# Minibinder mutations against ribosomal protein S18-alanine N-acetyltransferase

The target was ribosomal protein S18-alanine N-acetyltransferase from Actinomycetota.

Target sequence: MSAAARPDPEALEVHIVPMRRRHLRSVLRIEGEVYPRPWSMSLFLSELALRSTRAYFVARVGREVVGYVGLMMTVDDGHITTIAVDPRWHRHKIGSRLLLAAAREAIARGAASLTLEVRMANVGAQELYRRFGFRPVGVRKNYYAETNEDALVMWAHEVDQAEYGELLDALERQVPGQTVVESPKRW

Starting binder sequence: MTFKEKVKDIVKDIEDPAETILVLEAHLQAVKRAKGKISAKERREQLKIVTQLQIDFFIEQRMEGQ

Predicted complex (target, then binder):
Amino acid sequence: MSAAARPDPEALEVHIVPMRRRHLRSVLRIEGEVYPRPWSMSLFLSELALRSTRAYFVARVGREVVGYVGLMMTVDDGHITTIAVDPRWHRHKIGSRLLLAAAREAIARGAASLTLEVRMANVGAQELYRRFGFRPVGVRKNYYAETNEDALVMWAHEVDQAEYGELLDALERQVPGQTVVESPKRW
Amino acid sequence: MTFKEKVKDIVKDIEDPAETILVLEAHLQAVKRAKGKISAKERREQLKIVTQLQIDFFIEQRMEGQ
Repeated sequence: MSAAARPDPEALEVHIVPMRRRHLRSVLRIEGEVYPRPWSMSLFLSELALRSTRAYFVARVGREVVGYVGLMMTVDDGHITTIAVDPRWHRHKIGSRLLLAAAREAIARGAASLTLEVRMANVGAQELYRRFGFRPVGVRKNYYAETNEDALVMWAHEVDQAEYGELLDALERQVPGQTVVESPKRW
Repeated sequence: MTFKEKVKDIVKDIEDPAETILVLEAHLQAVKRAKGKISAKERREQLKIVTQLQIDFFIEQRMEGQ
């Protein structure tokens, strides 16, 4: 693994920007490192074209893409469709920064709830989601067929209330350095 | 057949994942356009069903080999 020196956590500046076609080579590299069966280029491209119901972001340090997140809106629910961090950038709260951006975008688009699925074995991600107010509500058996692994379904409710906004602010204050978020244009 | 089963049947033989998502999105838009033709409760339920089918499909794409 190429291990370029990482900056001091308190000096780190992470930019969260709308995912564009030009990011997809880097996104697919991370997909291949994180998932045994990565999404295709064409699937990402079709998601990027569906701007009225989708919002995809990448996290960058300088010009390097280090993670990404996807959001799909239905009426008043936001679904985190994907969230991934380059393994070389773990322990820099990239996942937290991405989830903050996705949650705030969902709220801006009228979400009253957020939901996602996560591998039962992924305790670290489950703990992150619990801190963001997600709670388990069910299990999907054999959802991850290659590993015969169940998926945990988690929901965060009442995300449109001031108390949830205060939670997000508190979580953001725990993130070292700076996170600069560019919101997608909405119509 | 339930509404969910009908939509699943329409997309079950599509081989291109991008096409599957676009067909599911077209169904979502058709349900949105059905305002006034079906009850508000039924329309809301159908919107949630099609959205969940897209989410299930995303996860399946990561699990199933090409």

All structures and outcomes here were computed predictions, and none was measured experimentally.

## Trial 1: Arg62Ile

The Arg62Ile variant was predicted to associate with the target far less readily than the starting design. In binder helix 3, Arg62 had formed a salt bridge with target Glu31, hydrogen bonded to Tyr35 and Thr82, and rested against Tyr35 and Trp39. The variant could not be placed reliably on the target, probably because a short, nonpolar isoleucine could not replace those polar links. The starting design remained the working design.

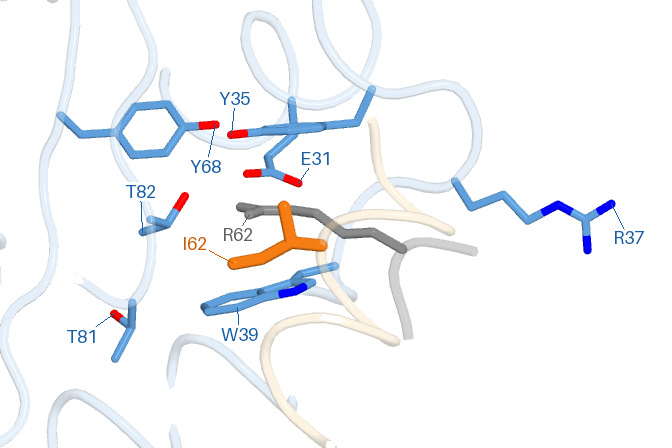
Arg62Ile laid onto the earlier pose near target Glu31, Tyr35, Trp39 and Thr82, with the old side chain gray, the new one orange and target residues blue. Only one of the repeated predictions is pictured each time, with dashes for its possible hydrogen bonds; a bond that most other predictions lack is treated as absent in the text.

## Trial 2: Glu64Lys

For Glu64Lys, predicted binding improved. Glu64, in the binder's terminal loop, had only grazed target Arg37 and Glu146, whereas lysine lay against Arg37 and Tyr144. Its longer side chain, and the removal of a negative charge near Glu146, may have outweighed the loss of the salt bridge from binder Arg44 to target Asp76. The mutation entered the working design.

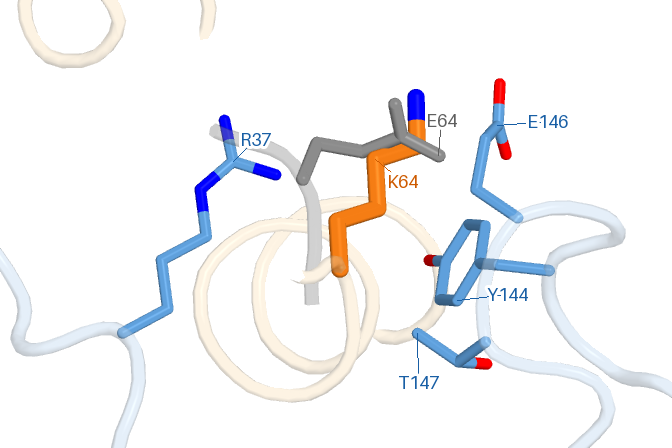
Glu64Lys with target Arg37, Tyr144 and Glu146.

## Trial 3: Ile55Val

With Ile55Val, the modelled association seemed to hold. Ile55 in binder helix 3 had touched target Met72 and His79, and the smaller valine kept only the His79 contact. A branched hydrophobic side chain apparently sufficed even when one carbon shorter. The working design kept Ile55.

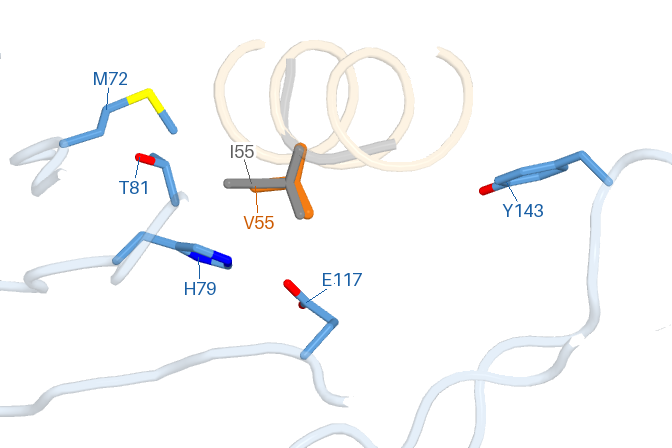
Ile55Val with target Met72 and His79.

## Trial 4: Glu19Leu

The Glu19Leu form was predicted to grip the target far less tightly than the working design. Neither residue at this helix 2 position made lasting contact with the target. Elsewhere, binder Lys64 gained a backbone hydrogen bond to target Arg37, and binder Met63 lost contact with target Glu149. These changes did not explain so large a decline, and Glu19 stayed.

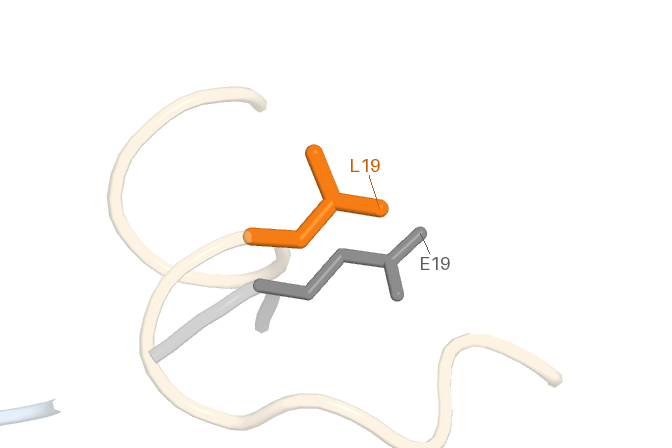
Glu19Leu, with no target residue near enough to be drawn.

## Trial 5: Thr51Asp

Introducing Thr51Asp gave tighter predicted binding. Thr51 in binder helix 3 had hydrogen bonded to target Thr74. Aspartate still sat against Thr74 but bonded instead to the backbone of target Val75, and the salt bridge from binder Arg44 to target Asp76 returned. A carboxylate accepts hydrogen bonds well from backbone amides, which may have suited this target loop. The mutation joined Glu64Lys in the working design.

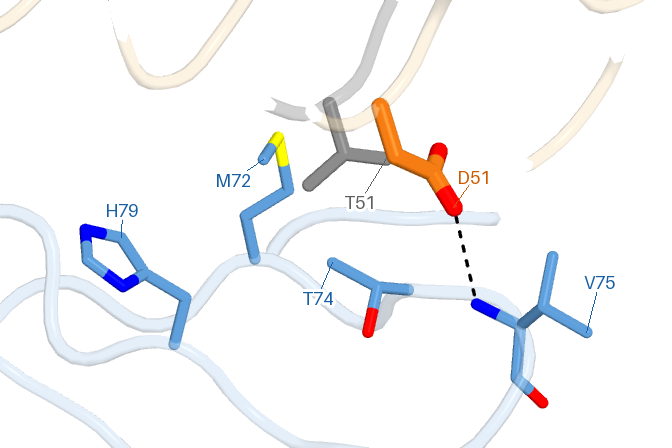
Thr51Asp with target Met72, Thr74 and Val75.

## Trial 6: Phe58Leu

Phe58Leu left the predicted affinity about level with that of the working design. Phe58 in binder helix 3 had nestled among target Trp39, Glu47, Met72 and Thr81. Leucine touched Trp39, Leu43 and Glu47 and made a backbone hydrogen bond to Trp39, while binder Asp51 picked up a contact with target Met72. The site thus seemed to accept a hydrophobic side chain without a ring. Phe58 was retained.

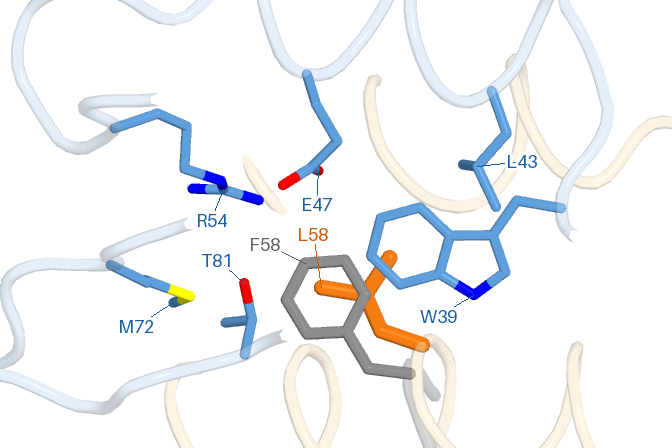
Phe58Leu with target Trp39, Leu43, Glu47, Met72 and Thr81.

## Trial 7: Leu22Met

The Leu22Met variant was expected to associate about as readily as the working design. At this position in binder helix 2, both side chains leaned on target Ser46 and Leu50. Their similar size and hydrophobicity probably made them interchangeable. The mutation was not carried forward.

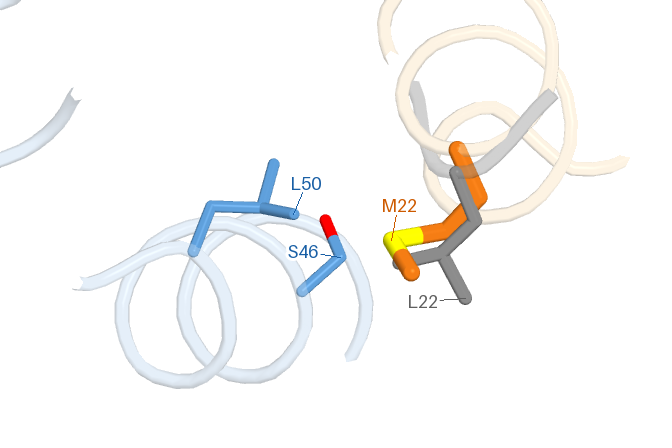
Leu22Met with target Ser46 and Leu50.

## Trial 8: Ala18Gly

For Ala18Gly, computed binding improved. Ala18 in binder helix 2 had rested on target Ser42, whereas glycine made backbone hydrogen bonds to Ser42 and Ser46. Binder Asp16 also gained a hydrogen bond to Ser42, and binder Phe58 reached target Leu43. Removing the methyl group probably let the binder's backbone draw closer to this target helix. The working design took on Gly18 alongside Asp51 and Lys64.

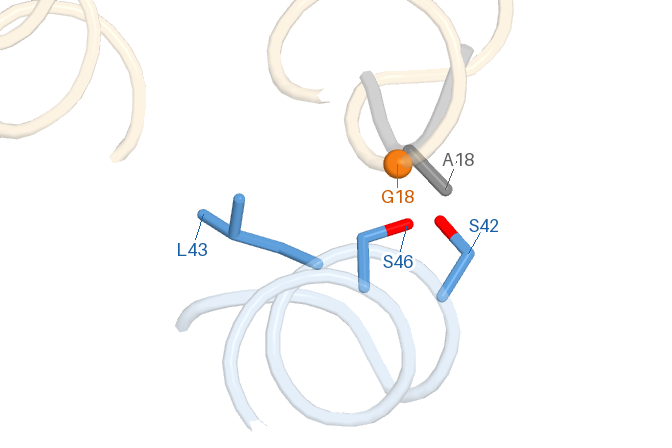
Ala18Gly with target Ser42, Leu43 and Ser46.

## Trial 9: Leu47Tyr

With Leu47Tyr, the modelled association deteriorated. Leu47 in binder helix 3 had touched target Val75, and tyrosine reached Thr74 as well. However, binder Asp51 traded its hydrogen bond to the Val75 backbone for one to Thr74, and binder Arg44 lost its salt bridge with target Asp76. The bulkier ring may have disturbed the fit along this loop. Leu47 stayed.

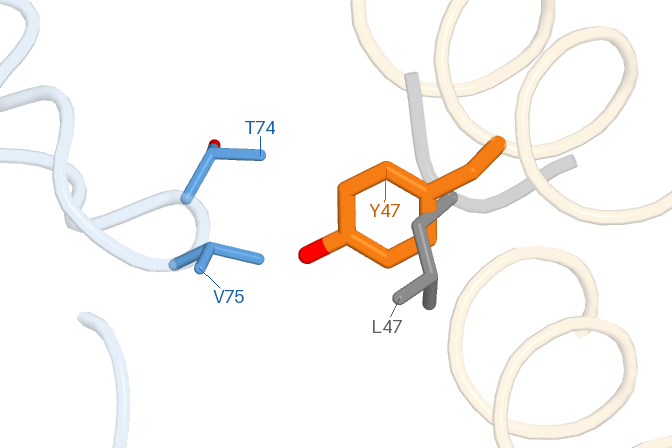
Leu47Tyr with target Thr74 and Val75.

## Trial 10: Ile59Met

The Ile59Met form was predicted to grip about as tightly as the working design. Ile59 in binder helix 3 had lain against target Glu117 and Tyr143, while methionine met only Glu117. Contact with the tyrosine ring from this position therefore appeared dispensable. The working design was unchanged.

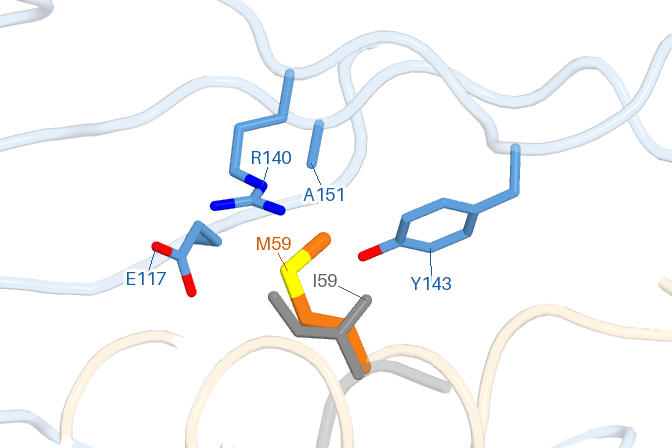
Ile59Met with target Glu117 and Tyr143.

## Trial 11: Asp56Ser

Introducing Asp56Ser left predicted binding roughly steady. Asp56 in binder helix 3 had formed a salt bridge with target Arg140 and a hydrogen bond to Tyr143, but serine scarcely reached either. Other links may have compensated, as binder Gln52 gained a hydrogen bond to Arg140 and binder Lys48 a salt bridge with target Asp76. Asp56 was retained.

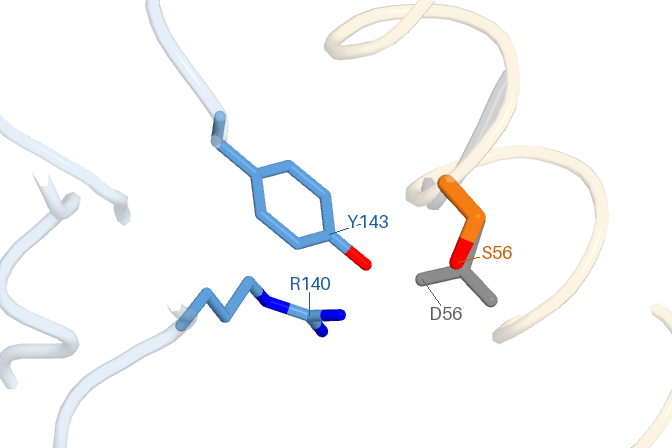
Asp56Ser with target Arg140 and Tyr143.

## Trial 12: Glu25Lys

Glu25Lys sharply lowered the predicted affinity. Glu25 in binder helix 2 had touched target Leu50, hydrogen bonded to Thr53 and formed a salt bridge with Arg54. Lysine kept the Leu50 contact and the hydrogen bond but brought a positive charge close to Arg54, making repulsion the likely cause. The mutation was dropped.

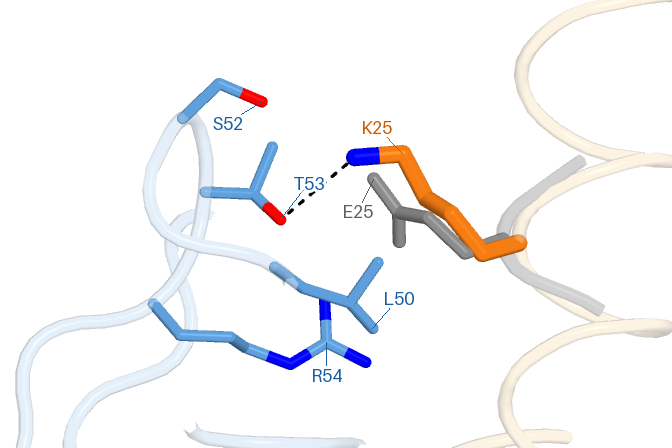
Glu25Lys with target Leu50, Thr53 and Arg54.

## Trial 13: Gln66Asn

The Gln66Asn variant was predicted to associate about as readily as the working design. Gln66, the binder's last residue, had hydrogen bonded to target Arg37, whereas the shorter asparagine found no consistent partner. A bond from a presumably mobile chain end may have contributed little. Gln66 stayed.

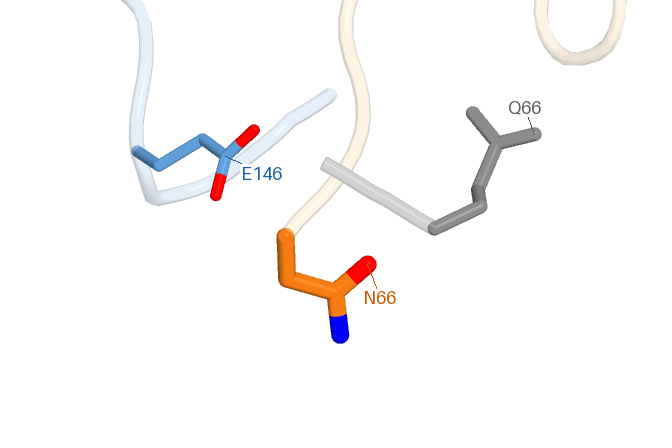
Gln66Asn near target Glu146, with the old binder laid onto the new pose.

## Trial 14: Met63Arg

For Met63Arg, computed binding held about steady. Met63 in the binder's terminal loop had rested against target Tyr143 and Ala145. Arginine lay against Tyr144 instead and made a backbone hydrogen bond to target Arg37, apparently an even exchange. The working design kept Met63.

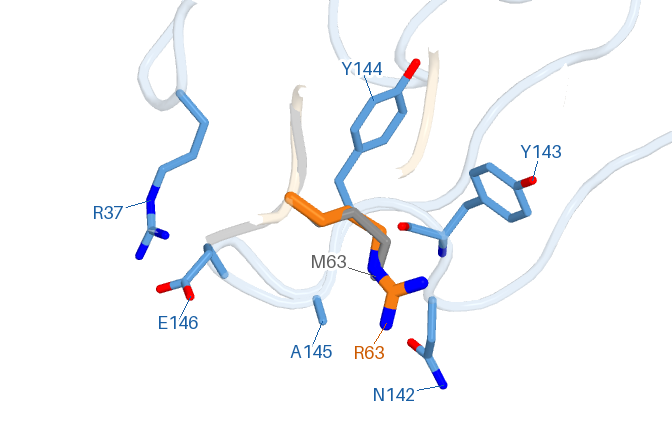
Met63Arg with target Arg37, Tyr143, Tyr144 and Ala145.

## Trial 15: Glu25Tyr

With Glu25Tyr, the modelled association seemed to hold. Tyrosine gave up the glutamate's links to target Thr53 and Arg54, but stayed against Leu50 and hydrogen bonded to Ser52. Taken with Glu25Lys, this suggested that the salt bridge was replaceable as long as no positive charge faced Arg54. Glu25 was retained.

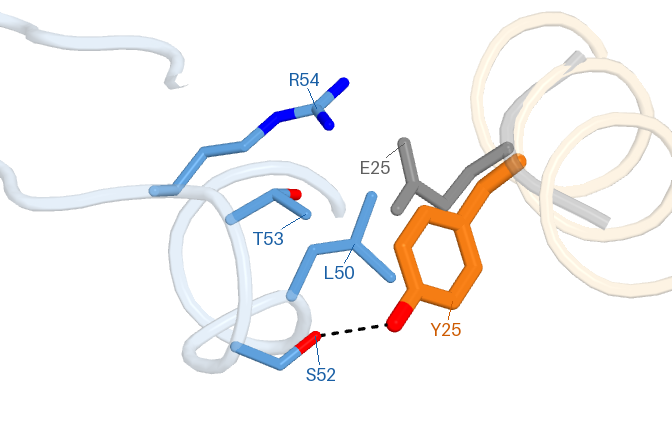
Glu25Tyr with target Leu50, Ser52, Thr53 and Arg54.

## Trial 16: Ile55Ser

The Ile55Ser form was predicted to grip less tightly than the working design. Serine hydrogen bonded to target Glu117 but lost the isoleucine's contacts with Met72 and His79. Binder Arg44 also parted from target Asp76, and binder Leu47 and Asp51 from target Val75. Since valine had been tolerated, hydrophobic bulk here probably helped to seat helix 3. Ile55 stayed.

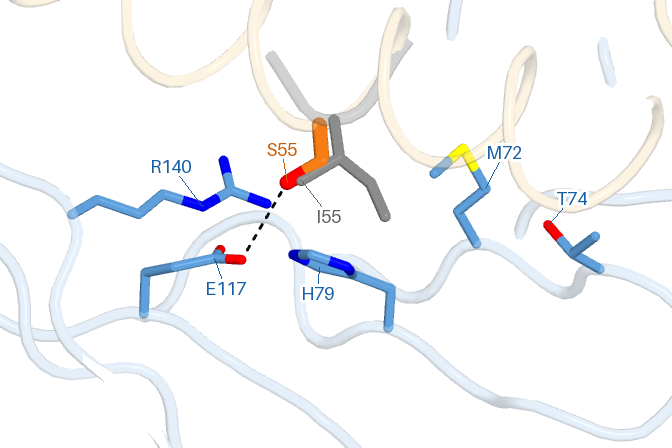
Ile55Ser with target Met72, His79 and Glu117.

## Trial 17: Ile59Trp

Introducing Ile59Trp gave about the same predicted binding as the working design. Tryptophan kept the contact with target Glu117, lost Tyr143, and extended to Arg119, Arg140 and Ala151. As with methionine, the result suggested a permissive site, where covering more surface brought no clear benefit. The mutation was not carried forward.

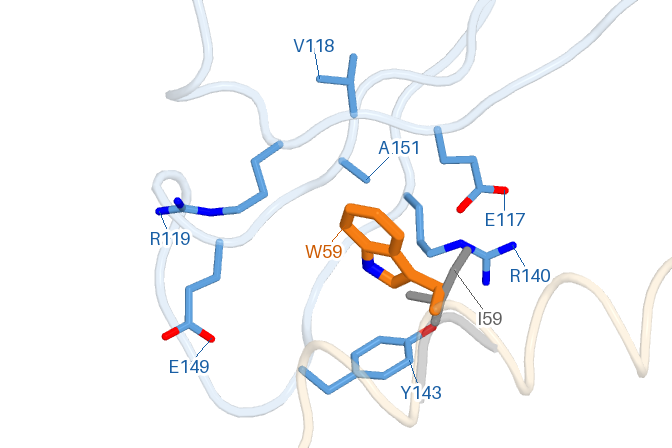
Ile59Trp with target Glu117, Arg119, Arg140, Tyr143 and Ala151.

## Trial 18: Gly18Asn

Gly18Asn greatly lowered the predicted affinity. Like glycine, asparagine hydrogen bonded to target Ser42 and Ser46. Yet binder Asp16 lost its bond to Ser42, binder Leu22 its contact with Ser46, and binder Asp51 its bond to the backbone of target Val75. The added side chain probably wedged the surfaces apart, consistent with glycine also outperforming alanine. Gly18 was retained.

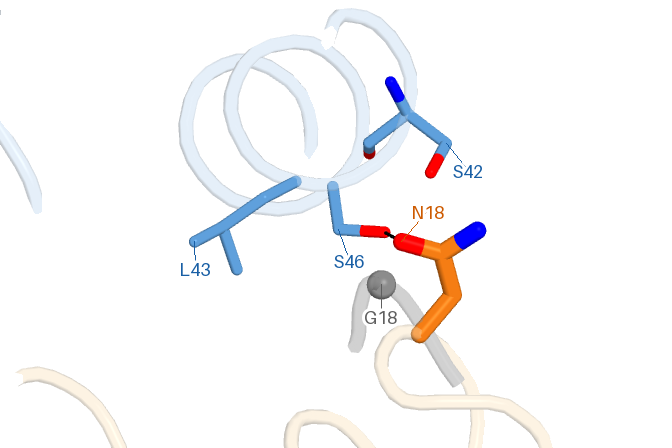
Gly18Asn with target Ser42, Leu43 and Ser46.

## Ala18Gly, Thr51Asp and Glu64Lys together

The best design overall carried Ala18Gly, Thr51Asp and Glu64Lys. It was predicted to bind far better than the starting design, and its interface was modelled with confidence.

Final binder sequence: MTFKEKVKDIVKDIEDPGETILVLEAHLQAVKRAKGKISAKERREQLKIVDQLQIDFFIEQRMKGQ

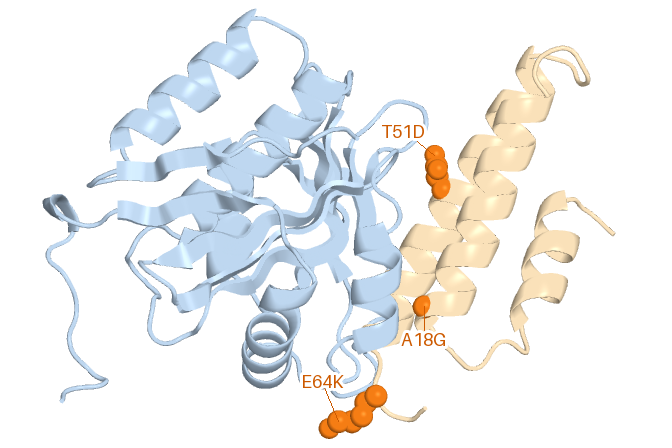
The final complex, with the target pale blue, the binder pale orange and the Ala18Gly, Thr51Asp and Glu64Lys sites as orange spheres.

## What the predictions favored against this target

Binder helix 3 carried much of the interface. The predictions favored arginine at position 62, facing target Glu31, Tyr35, Trp39 and Thr82, and aspartate at 51, facing the backbone of target Val75. Hydrophobic residues suited the positions between, with isoleucine or valine at 55 and phenylalanine or leucine at 58. Leucine was preferred to tyrosine at 47.

On binder helix 2, the predictions favored glycine at 18, close against target Ser42 and Ser46, and either glutamate or tyrosine at 25. Glutamate was strongly preferred to leucine at 19, for reasons the contacts did not reveal. In the terminal loop, lysine was preferred to glutamate at 64, although it held no steady contact in the final complex. Binder positions 22, 56, 59, 63 and 66 tolerated the substitutions tried.

The changes to avoid, by these predictions, were replacing binder Arg62 with a short nonpolar residue, placing a positive charge beside target Arg54, adding bulk at binder position 18 or 47, and putting a small polar residue at 55.